# An antibody against a DUF1273 protein

The surface this antibody Fv covers is largely helical, running from a cluster of glutamates across a hydrophobic patch to basic residues and a tryptophan-bearing loop. It belongs to a DUF1273 domain-containing protein from Bacillota. Every structure and binding outcome here is computed, not measured.

Target: MDIFRVSFIGHRVVYEYRQVEEELDEVIELLHRKYGFIDFNVGRNGEFDELATQAVRRFRREWEEWCELTLVEPYPVANLDIIEKSYDSVIIPTDRKCHYKAAIGERNKWLAENCDMMVVYIKRDYGGAYKCYKYAQELGVPIMNIADNIKNNYEK

Starting binder: VH: QVQLQQPGAELVKPGASVKMSCKASGYTSTRYWMTWVKQRPGQGLEWIGDIYPKYNLINYNEKFKSKATLTVDTSSSTAYMQLRSLTSEDSAVYYCARGADYDKYDEFAMAYWGQGTSVTVSS VL: DIVLTQSPVSLAVSLGQRATISCRASESGFINAEKYMYWYQQKPGQAPKLLIYRASNLASGIPARFSGSGSRTDFTLTIHPVEADDVATYYCQQYSPRTSTFGGGTKLEIK

Structure prediction before any mutation:
């Protein structure tokens, strides 16, 4: 059985929370229908990361045996032993000597390099998530940008 | 209300291809799987595959992977199925169907059905 | 792949009696398998019609004399009381990742 891997990346601030939640639920179900078992890589660095994590947890309640939820952290955190109880695995892809200011960028590179597809929330052409999105494009990783299907009323 | 309109009949020769349509009308969401089902005379229902127009995602029954091609034209709200290299085994009624919008898991329940296209392959 | 076996292949029931149709999946399945089990009615010359979704929920407009039950691999459609309008073929269906499967059908007739 082939394991399909999905990495999530998106902006730290999310507008239209309910639409993003609905789109994430839809996309996760579609990918499960298409690919079967999925290993989901999530972070904890902002609002999109939290929404993606919660969407996978909603999906998991129905399809428990058909996914894993992997937390990818940029560096060790004080309460990791408590945090990891909520995930199937935790990965810290950075060297302990990696400077903390660079660690998020290196974690983001790992997310793009270690997946079969990225599901992203990119609305702006700046920031760490945008840089990761461009990097993934350069790598040729298939990308689904859910922002393309979200009506953004308060930016216009 | 959602309605799915299919052509009623197609008469085709062995070895040819046929492309049939399923036109959706009424209040429509982009969030649905369009499903295709085969039924030979006096036989049961057989799942061919489905397509999700919004993301152009497609699943095929392995049995039909070399026989059928599913496409969609979102601008006209029309799904298509092409069957190739027709034989007498392909003579059947072909239905399109789509899910109901009850909740997330009910979108797989095929609540709306076309009336079917009767394909007859005669030599 | 999951195989759905319906039994009986056909049955004849007197008006007002109970009809019981079984659908058995070949695998003990996955968690929440009942959430992906559906029942359809098909009358001659017509498209199938949704009766039951998620094993036990009645579709809109379907009379209460239809009911569904079951879990894991064993599912049942019950019609009580049977009426003349119920003459049809009944199919179970189960979704699973990457595929979907119909049962072979059960033809209901009136004695």
């Amino acid at each position: 059985m082939d394991i399909f891997r999905v990495s999530f990346i998106g902006h730290r601030v999310v507008y239209e929370y309910r639409q993003v939640e609905e789109e994430l639920d839809e996309v996760i179900e579609l990918l499960h229908r298409k690919y079967g078992f999925i290993d989901f890589n999530v972070g904890r660095n902002g609002e999109f990361d939290e929404l993606a994590t919660q969407a996978v947890r909603r999906f998991r309640r129905e399809w428990e045996e058909w996914c894993e939820l992997t937390l990818v952290e940029p560096y060790p955190v004080a309460n990791l032993d408590i945090i990891e109880k909520s995930y199937d695995s935790v990965i810290i892809p950075t060297d302990r000597k990696c400077h903390y200011k660079a660690a998020i960028g290196e974690r983001n590179k790992w997310l793009a390099e270690n997946c079969d597809m990225m599901v992203v929330y990119i609305k702006r052409d700046y920031g760490g998530a945008y840089k990761c999105y461009k990097y993934a494009q350069e790598l040729g990783v298939p990308i689904m940008n859910i922002a393309d299907n979200i009506k953004n009323n308060y930016e216009k | 209300q959602v309605q799915l309109q299919q052509p009623g009949a197609e008469l085709v020769k062995p070895g040819a291809s046929v492309k049939m349509s399923c036109k959706a009308s009424g209040y429509t969401s982009t969030r649905y799987w369009m499903t295709w089902v085969k039924q030979r005379p006096g036989q049961g229902l057989e799942w061919i595959g489905d397509i999700y127009p919004k993301y152009n995602l497609i699943n095929y029954n392995e049995k039909f992977k070399s026989k059928a091609t599913l496409t969609v034209d979102t601008s006209s709200s029309t799904a298509y199925m092409q069957l190739r290299s027709l034989t007498s085994e392909d003579s059947a009624v072909y239905y399109c169907a789509r899910g109901a919008d009850y909740d997330k898991y009910d979108e797989f329940a095929m609540a709306y059905w076309g009336q079917g296209t009767s394909v007859t392959v005669s030599s | 792949d999951i195989v759905l076996t319906q039994s009986p292949v056909s049955l004849a029931v007197s008006l007002g009696q109970r009809a019981t149709i079984s659908c058995r999946a070949s695998e003990s399945g996955f968690i929440n398998a009942e959430k992906y089990m559906y029942w359809y009615q098909q009358k001659p010359g017509q498209a199938p019609k949704l009766l039951i979704y998620r094993a036990s929920n009645l579709a809109s407009g379907i009379p209460a004399r239809f009911s569904g039950s079951g879990s894991r691999t064993d599912f049942t459609l019950t019609i009580h009381p049977v009426e003349a309008d119920d003459v049809a073929t009944y199919y179970c269906q189960q979704y699973s990742p990457r595929t979907s499967t119909f049962g072979g059908g059960t033809k209901l007739e009136i004695k």

Numbering is sequential along each chain. Binder residues are marked heavy or light; all others are the target's. Each trial edits the reference, the best design so far, and is compared with it.

## The glutamates and Arg33

Trial 1. Would heavy Y55R/light N32V bind less well than the starting reference?

Prediction: Yes, far less well. Heavy Tyr55 packs against Val27, Leu30 and Met144 and hydrogen-bonds to Glu23 and Asn149, while light Asn32 bonds to the Glu62 backbone. The variant has no reliable pose. Arginine may suit the hydrophobic patch poorly, and valine's side chain cannot hydrogen-bond.

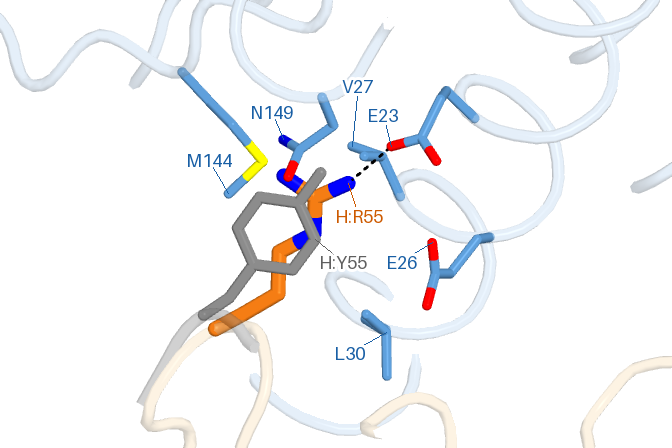
Heavy Y55R near Glu23, Val27, Leu30 and Met144, with the old side chain gray, the new orange and target residues blue. Only one of the repeated predictions is pictured each time, with dashes for its possible hydrogen bonds; the description keeps to bonds found in a majority of the models.

Trial 2. Does heavy D50Y/light Y95R enhance binding?

Prediction: No, it reduces binding sharply. Heavy Asp50 forms a salt bridge with Arg33, and light Tyr95 rests against that same arginine. Removing a negative charge and adding a positive one plausibly repels it, and no convincing complex emerges.

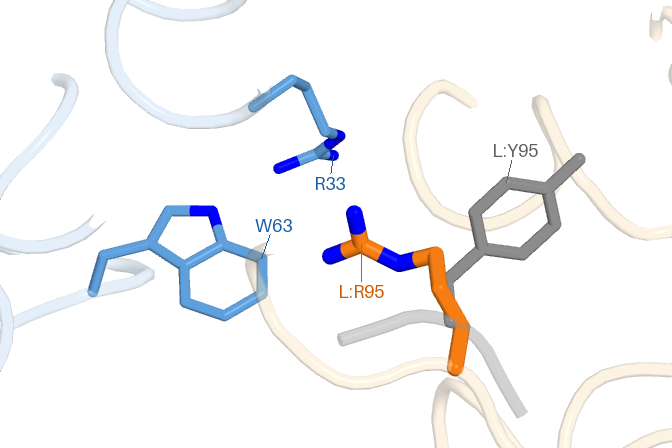
Light Y95R with Arg33 and Trp63.

Trial 3. Is heavy Y52D/light Y36H a good idea or a bad one?

Prediction: A bad idea; binding drops steeply. Heavy Tyr52 contacts Glu26 and Leu30, and light Tyr36 packs against and hydrogen-bonds to Trp63. The variant's placement is uncertain. Aspartate may be repelled by Glu26, while histidine offers a smaller ring.

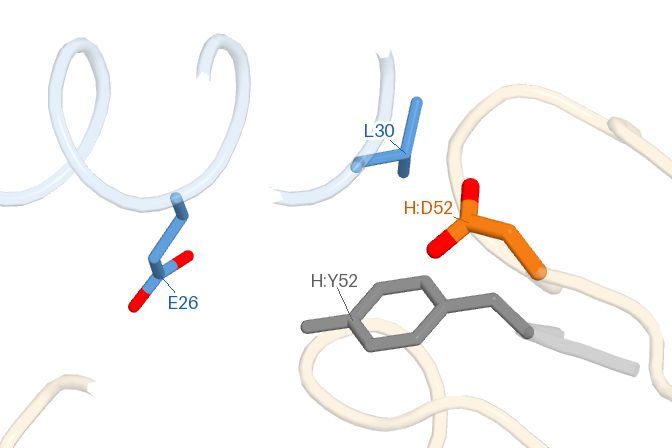
Heavy Y52D with Glu26 and Leu30.

Trial 4. Should we worry about heavy R31Y/light S96D?

Prediction: Yes, binding worsens greatly. Heavy Arg31 pairs with Glu23 and Glu26, salt bridges that tyrosine cannot make. Light Ser96 has a backbone-mediated hydrogen bond with Arg33. With no dependable new pose, either edit could be responsible.

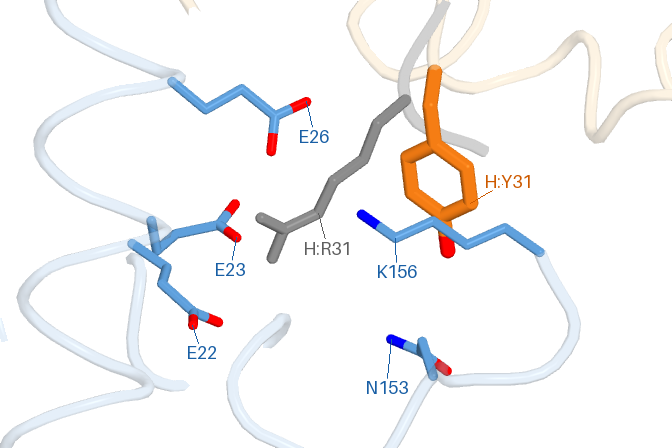
Heavy R31Y near Glu22, Glu23 and Glu26.

## The Arg33 backbone and the Leu30 patch

Trial 5. How does heavy D50Y/light R98W look?

Prediction: Poor; binding deteriorates badly. Light Arg98 lies against Tyr35 and bonds backbone to backbone with Arg33. The variant finds no settled position. Tryptophan may be too bulky, but losing heavy Asp50's salt bridge is a suspect shared with trial 2.

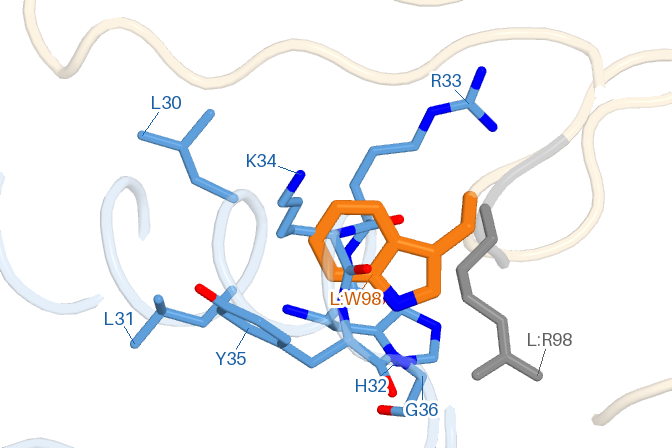
Light R98W laid onto the earlier design's pose, near Arg33, Lys34 and Tyr35.

Trial 6. Imagine the reference with only heavy Y52R/Y55F changed. How would its affinity compare?

Prediction: Much lower. Phenylalanine keeps heavy Tyr55's ring but lacks the hydroxyl for Glu23 and Asn149. Arginine might seem a match for Glu26, yet heavy Tyr52 also borders the nonpolar Leu30. No trustworthy pose is available to settle the cause.

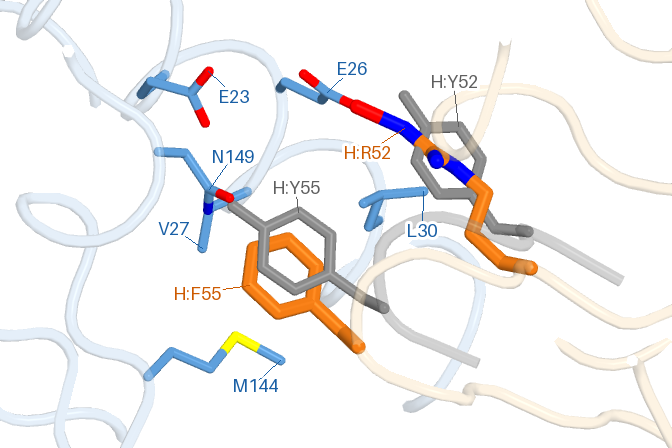
Heavy Y52R/Y55F near Glu23, Glu26, Val27 and Leu30.

Trial 7. Would heavy Y52I/light R98D bind less well?

Prediction: Yes, far less well. Isoleucine gives up heavy Tyr52's hydrogen bond to Glu26, and aspartate replaces light Arg98's long, positive side chain beside Tyr35 with a short, negative one. Again the binder cannot be placed with confidence.

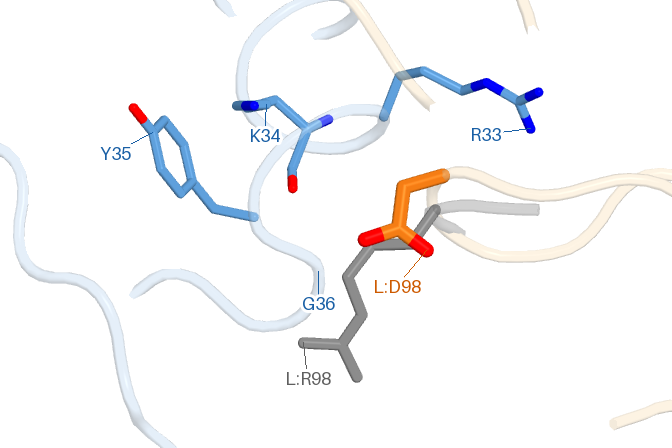
Light R98D laid onto the earlier design's pose, near Arg33, Lys34 and Tyr35.

Trial 8. Does heavy W33V/Y55V enhance binding?

Prediction: No, binding is about the same. Heavy Trp33 covers Leu30 and Arg33, whereas valine only grazes Leu30. Heavy Val55 loses tyrosine's hydrogen bonds but still meets Val27, Leu30 and Met144. The binder shifts, bringing heavy Leu57 against Lys34 and heavy Tyr102 against Asp25 and Glu26, which may compensate. The starting design remains the reference.

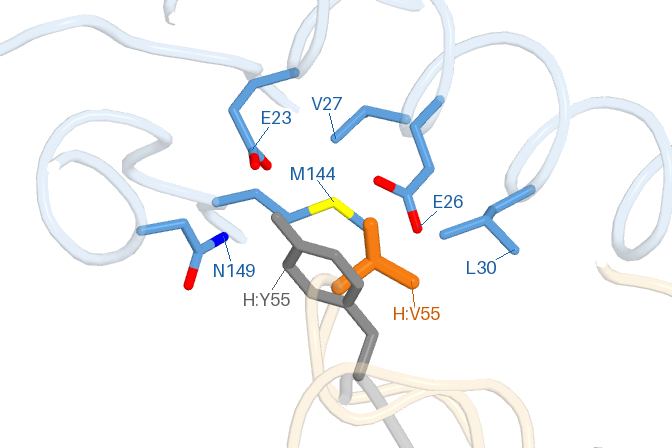
Heavy Y55V with Val27, Leu30 and Met144.

## The CDR3 loops

Trial 9. Is heavy Y105F/light R98K a good idea or a bad one?

Prediction: A good idea; affinity rises. Heavy Tyr105 only brushes Trp63, whereas phenylalanine settles against Glu29 and Glu62. Light Lys98 keeps the positive charge, the Arg33 backbone bond and the Tyr35 contact, and adds packing with Lys34. Either conservative edit may improve the fit, and both enter the reference.

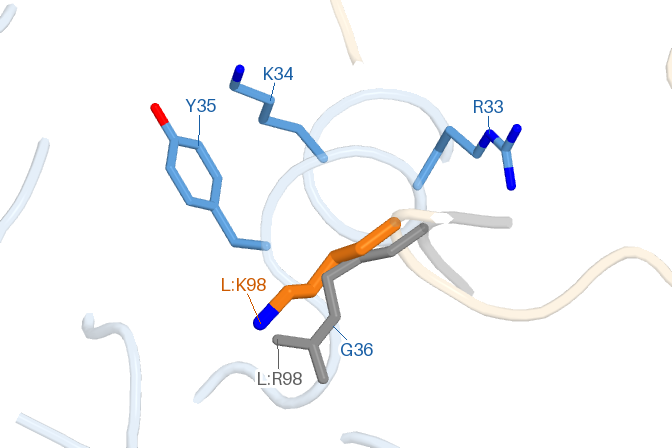
Light R98K with Arg33, Lys34 and Tyr35.

Trial 10. Should we worry about heavy D50G/light P97M?

Prediction: Yes, binding worsens severely. Glycine removes heavy Asp50's salt bridge to Arg33. Light Pro97 sits against His32 and Trp66, and methionine may loosen a loop that proline stiffens. No credible pose results.

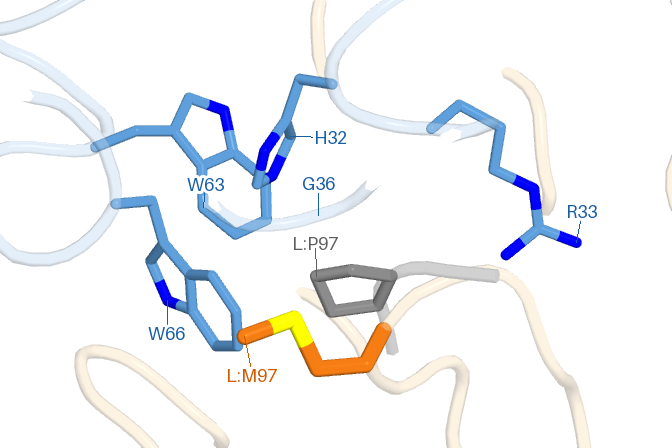
Light P97M laid onto the earlier design's pose, near His32, Trp63 and Trp66.

Trial 11. How does light Y95A/S96M look?

Prediction: Promising; binding improves. Light Ala95 gives up tyrosine's contact with Arg33, and light Met96 exchanges serine's bond to Arg33 for packing against Trp66, a natural partner for a flexible nonpolar chain. Heavy Glu107 gains a backbone-mediated bond with Arg33, and heavy Phe105 reaches Trp63. Perhaps the smaller alanine lets these neighbors settle. This pair joins the reference.

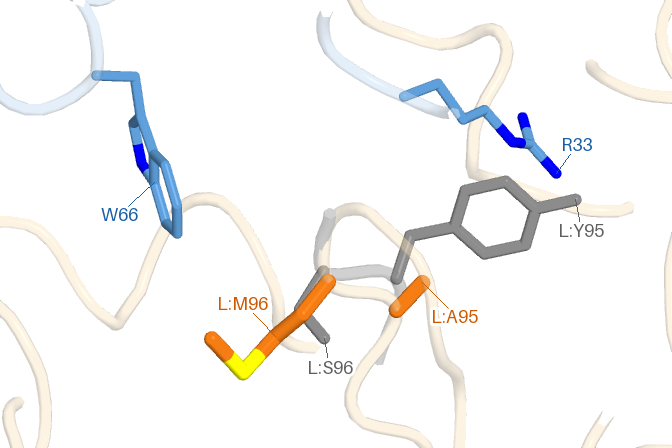
Light Y95A/S96M with Arg33 and Trp66.

## Heavy CDR2 and the flanking contacts

Trial 12. Imagine the reference with only heavy Y55F/light K98E changed. How would its affinity compare?

Prediction: Much lower. Heavy Phe55 keeps the hydrophobic packing but loses the bonds to Glu23 and Asn149. Light Glu98 retains lysine's contacts despite the reversed charge. The contacts alone do not explain so large a drop.

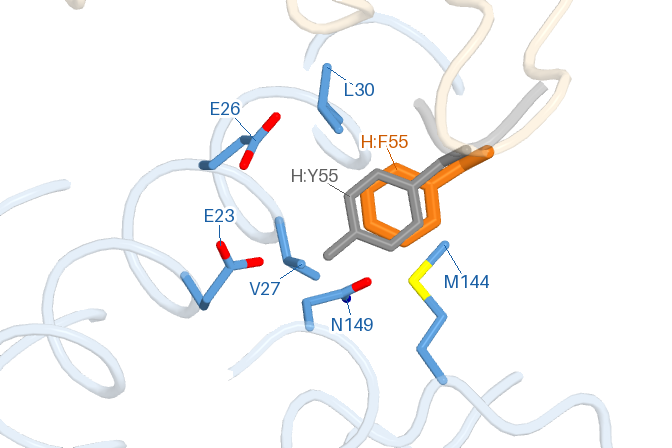
Heavy Y55F with Glu23, Val27, Leu30, Met144 and Asn149.

Trial 13. Would heavy Y55K/F105P bind less well?

Prediction: Yes, far less well. Heavy Lys55 still touches Leu30 and Met144 but loses Val27 and tyrosine's hydrogen bonds. Heavy Pro105 abandons the ring's packing with Glu29, Glu62 and Trp63. Heavy Lys104 also loses its salt bridge to Asp25, although light Lys35 gains one to Glu65. Reduced packing probably contributes.

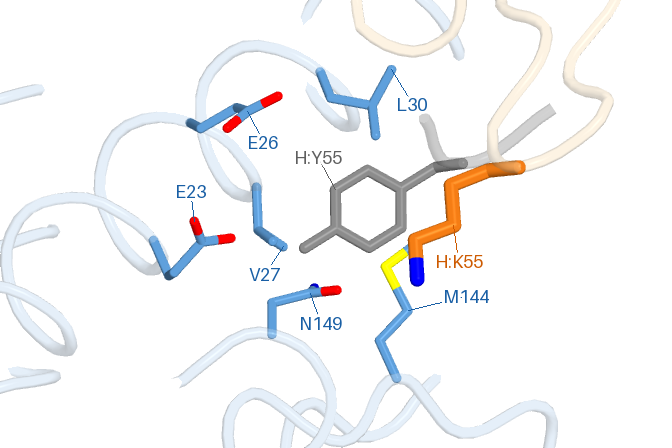
Heavy Y55K with Val27, Leu30 and Met144.

Trial 14. Does heavy Y52T/Y102G enhance binding?

Prediction: Yes, it does. Heavy Thr52 gives up Glu26 and scarcely reaches Leu30, and heavy position 102 has no lasting target contact before or after. Yet heavy Thr35 now hydrogen-bonds to Arg33, and heavy Lys54 packs against Leu30. Shedding bulk may allow a closer fit, so heavy Tyr52 is evidently replaceable here. Both edits enter the reference.

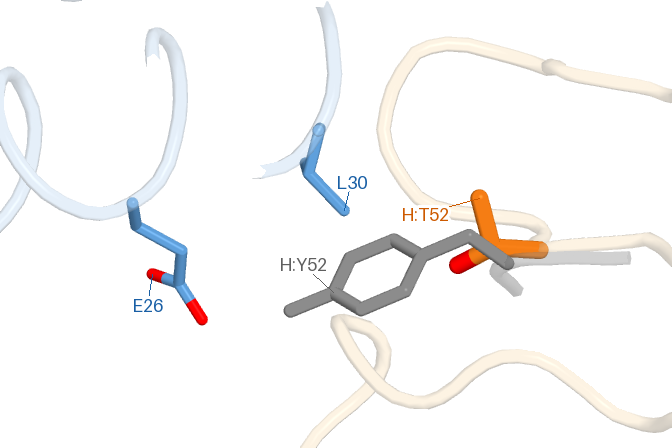
Heavy Y52T with Glu26 and Leu30.

Trial 15. Is heavy Y55L/light P97I a good idea or a bad one?

Prediction: A bad idea; binding falls steeply. The binder adopts another pose. Heavy Leu55 loses tyrosine's hydrogen bonds but extends its packing to Leu31 and Met117. Light Ile97 leaves proline's site among His32, Arg33, Gly36 and Trp66 and touches Asp2 instead. As in trial 10, proline's shape may matter.

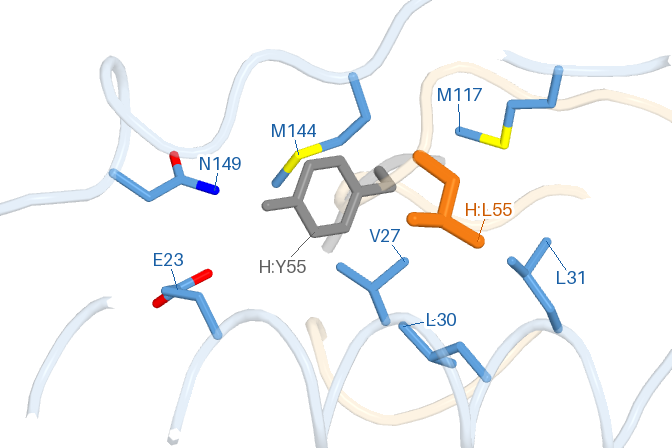
Heavy Y55L near Val27, Leu30, Leu31, Met117 and Met144.

Trial 16. Should we worry about heavy Y55F/light F30K?

Prediction: No, binding stays about level. Heavy Phe55 again keeps its packing without the hydrogen bonds, and light Lys30 lies against Trp66 as phenylalanine does. The hydroxyl seems dispensable, which casts suspicion on light K98E in trial 12, although the reference has since changed. Neither edit is kept.

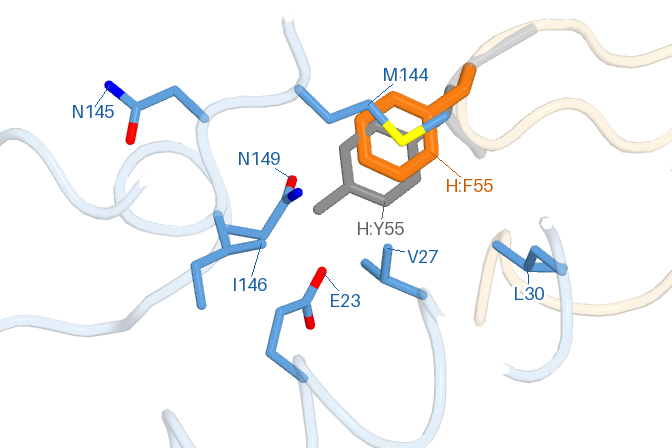
Heavy Y55F near Val27, Leu30, Met144 and Asn149.

## What this target wants

The best design comes from trial 14 and carries heavy Y52T/Y102G/Y105F and light Y95A/S96M/R98K. It is predicted to bind far better than the start, with a moderately confident interface.

Final binder: VH: QVQLQQPGAELVKPGASVKMSCKASGYTSTRYWMTWVKQRPGQGLEWIGDITPKYNLINYNEKFKSKATLTVDTSSSTAYMQLRSLTSEDSAVYYCARGADGDKFDEFAMAYWGQGTSVTVSS VL: DIVLTQSPVSLAVSLGQRATISCRASESGFINAEKYMYWYQQKPGQAPKLLIYRASNLASGIPARFSGSGSRTDFTLTIHPVEADDVATYYCQQAMPKTSTFGGGTKLEIK

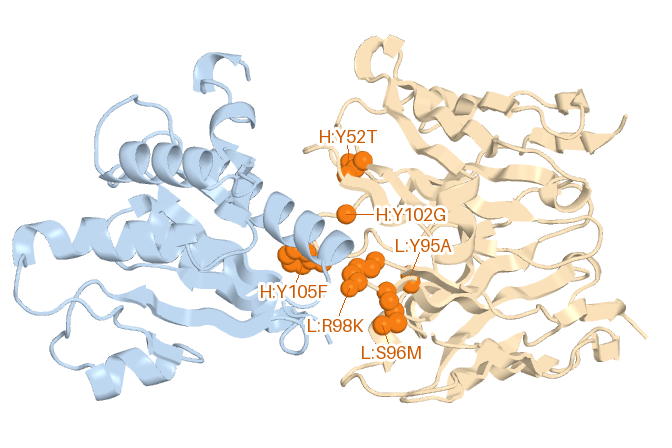
The whole final complex, target pale blue and binder pale orange, with side chains that differ from the start as orange spheres.

Because edits come in pairs, individual preferences are inferences. The predictions favor surrounding Arg33 with an acidic heavy Asp50, a hydrogen-bonding heavy Thr35 and the backbone of light Lys98. They favor positive side chains at heavy 31 and 54, facing the glutamates around Glu26, and at light 35 and 54, facing Glu62.

The Val27, Leu30 and Met144 patch appears to want an aromatic or nonpolar residue at heavy 55. Trp63 and Trp66 are served by heavy Phe105, light Tyr36, light Met96 and light Pro97. Smaller residues at heavy 52, heavy 102 and light 95 accompany predicted gains.

The predictions advise against replacing heavy Asp50 or light Pro97, putting a charge at heavy 52 or 55, or making light 98 acidic. Every variant with such an edit is computed to bind much worse.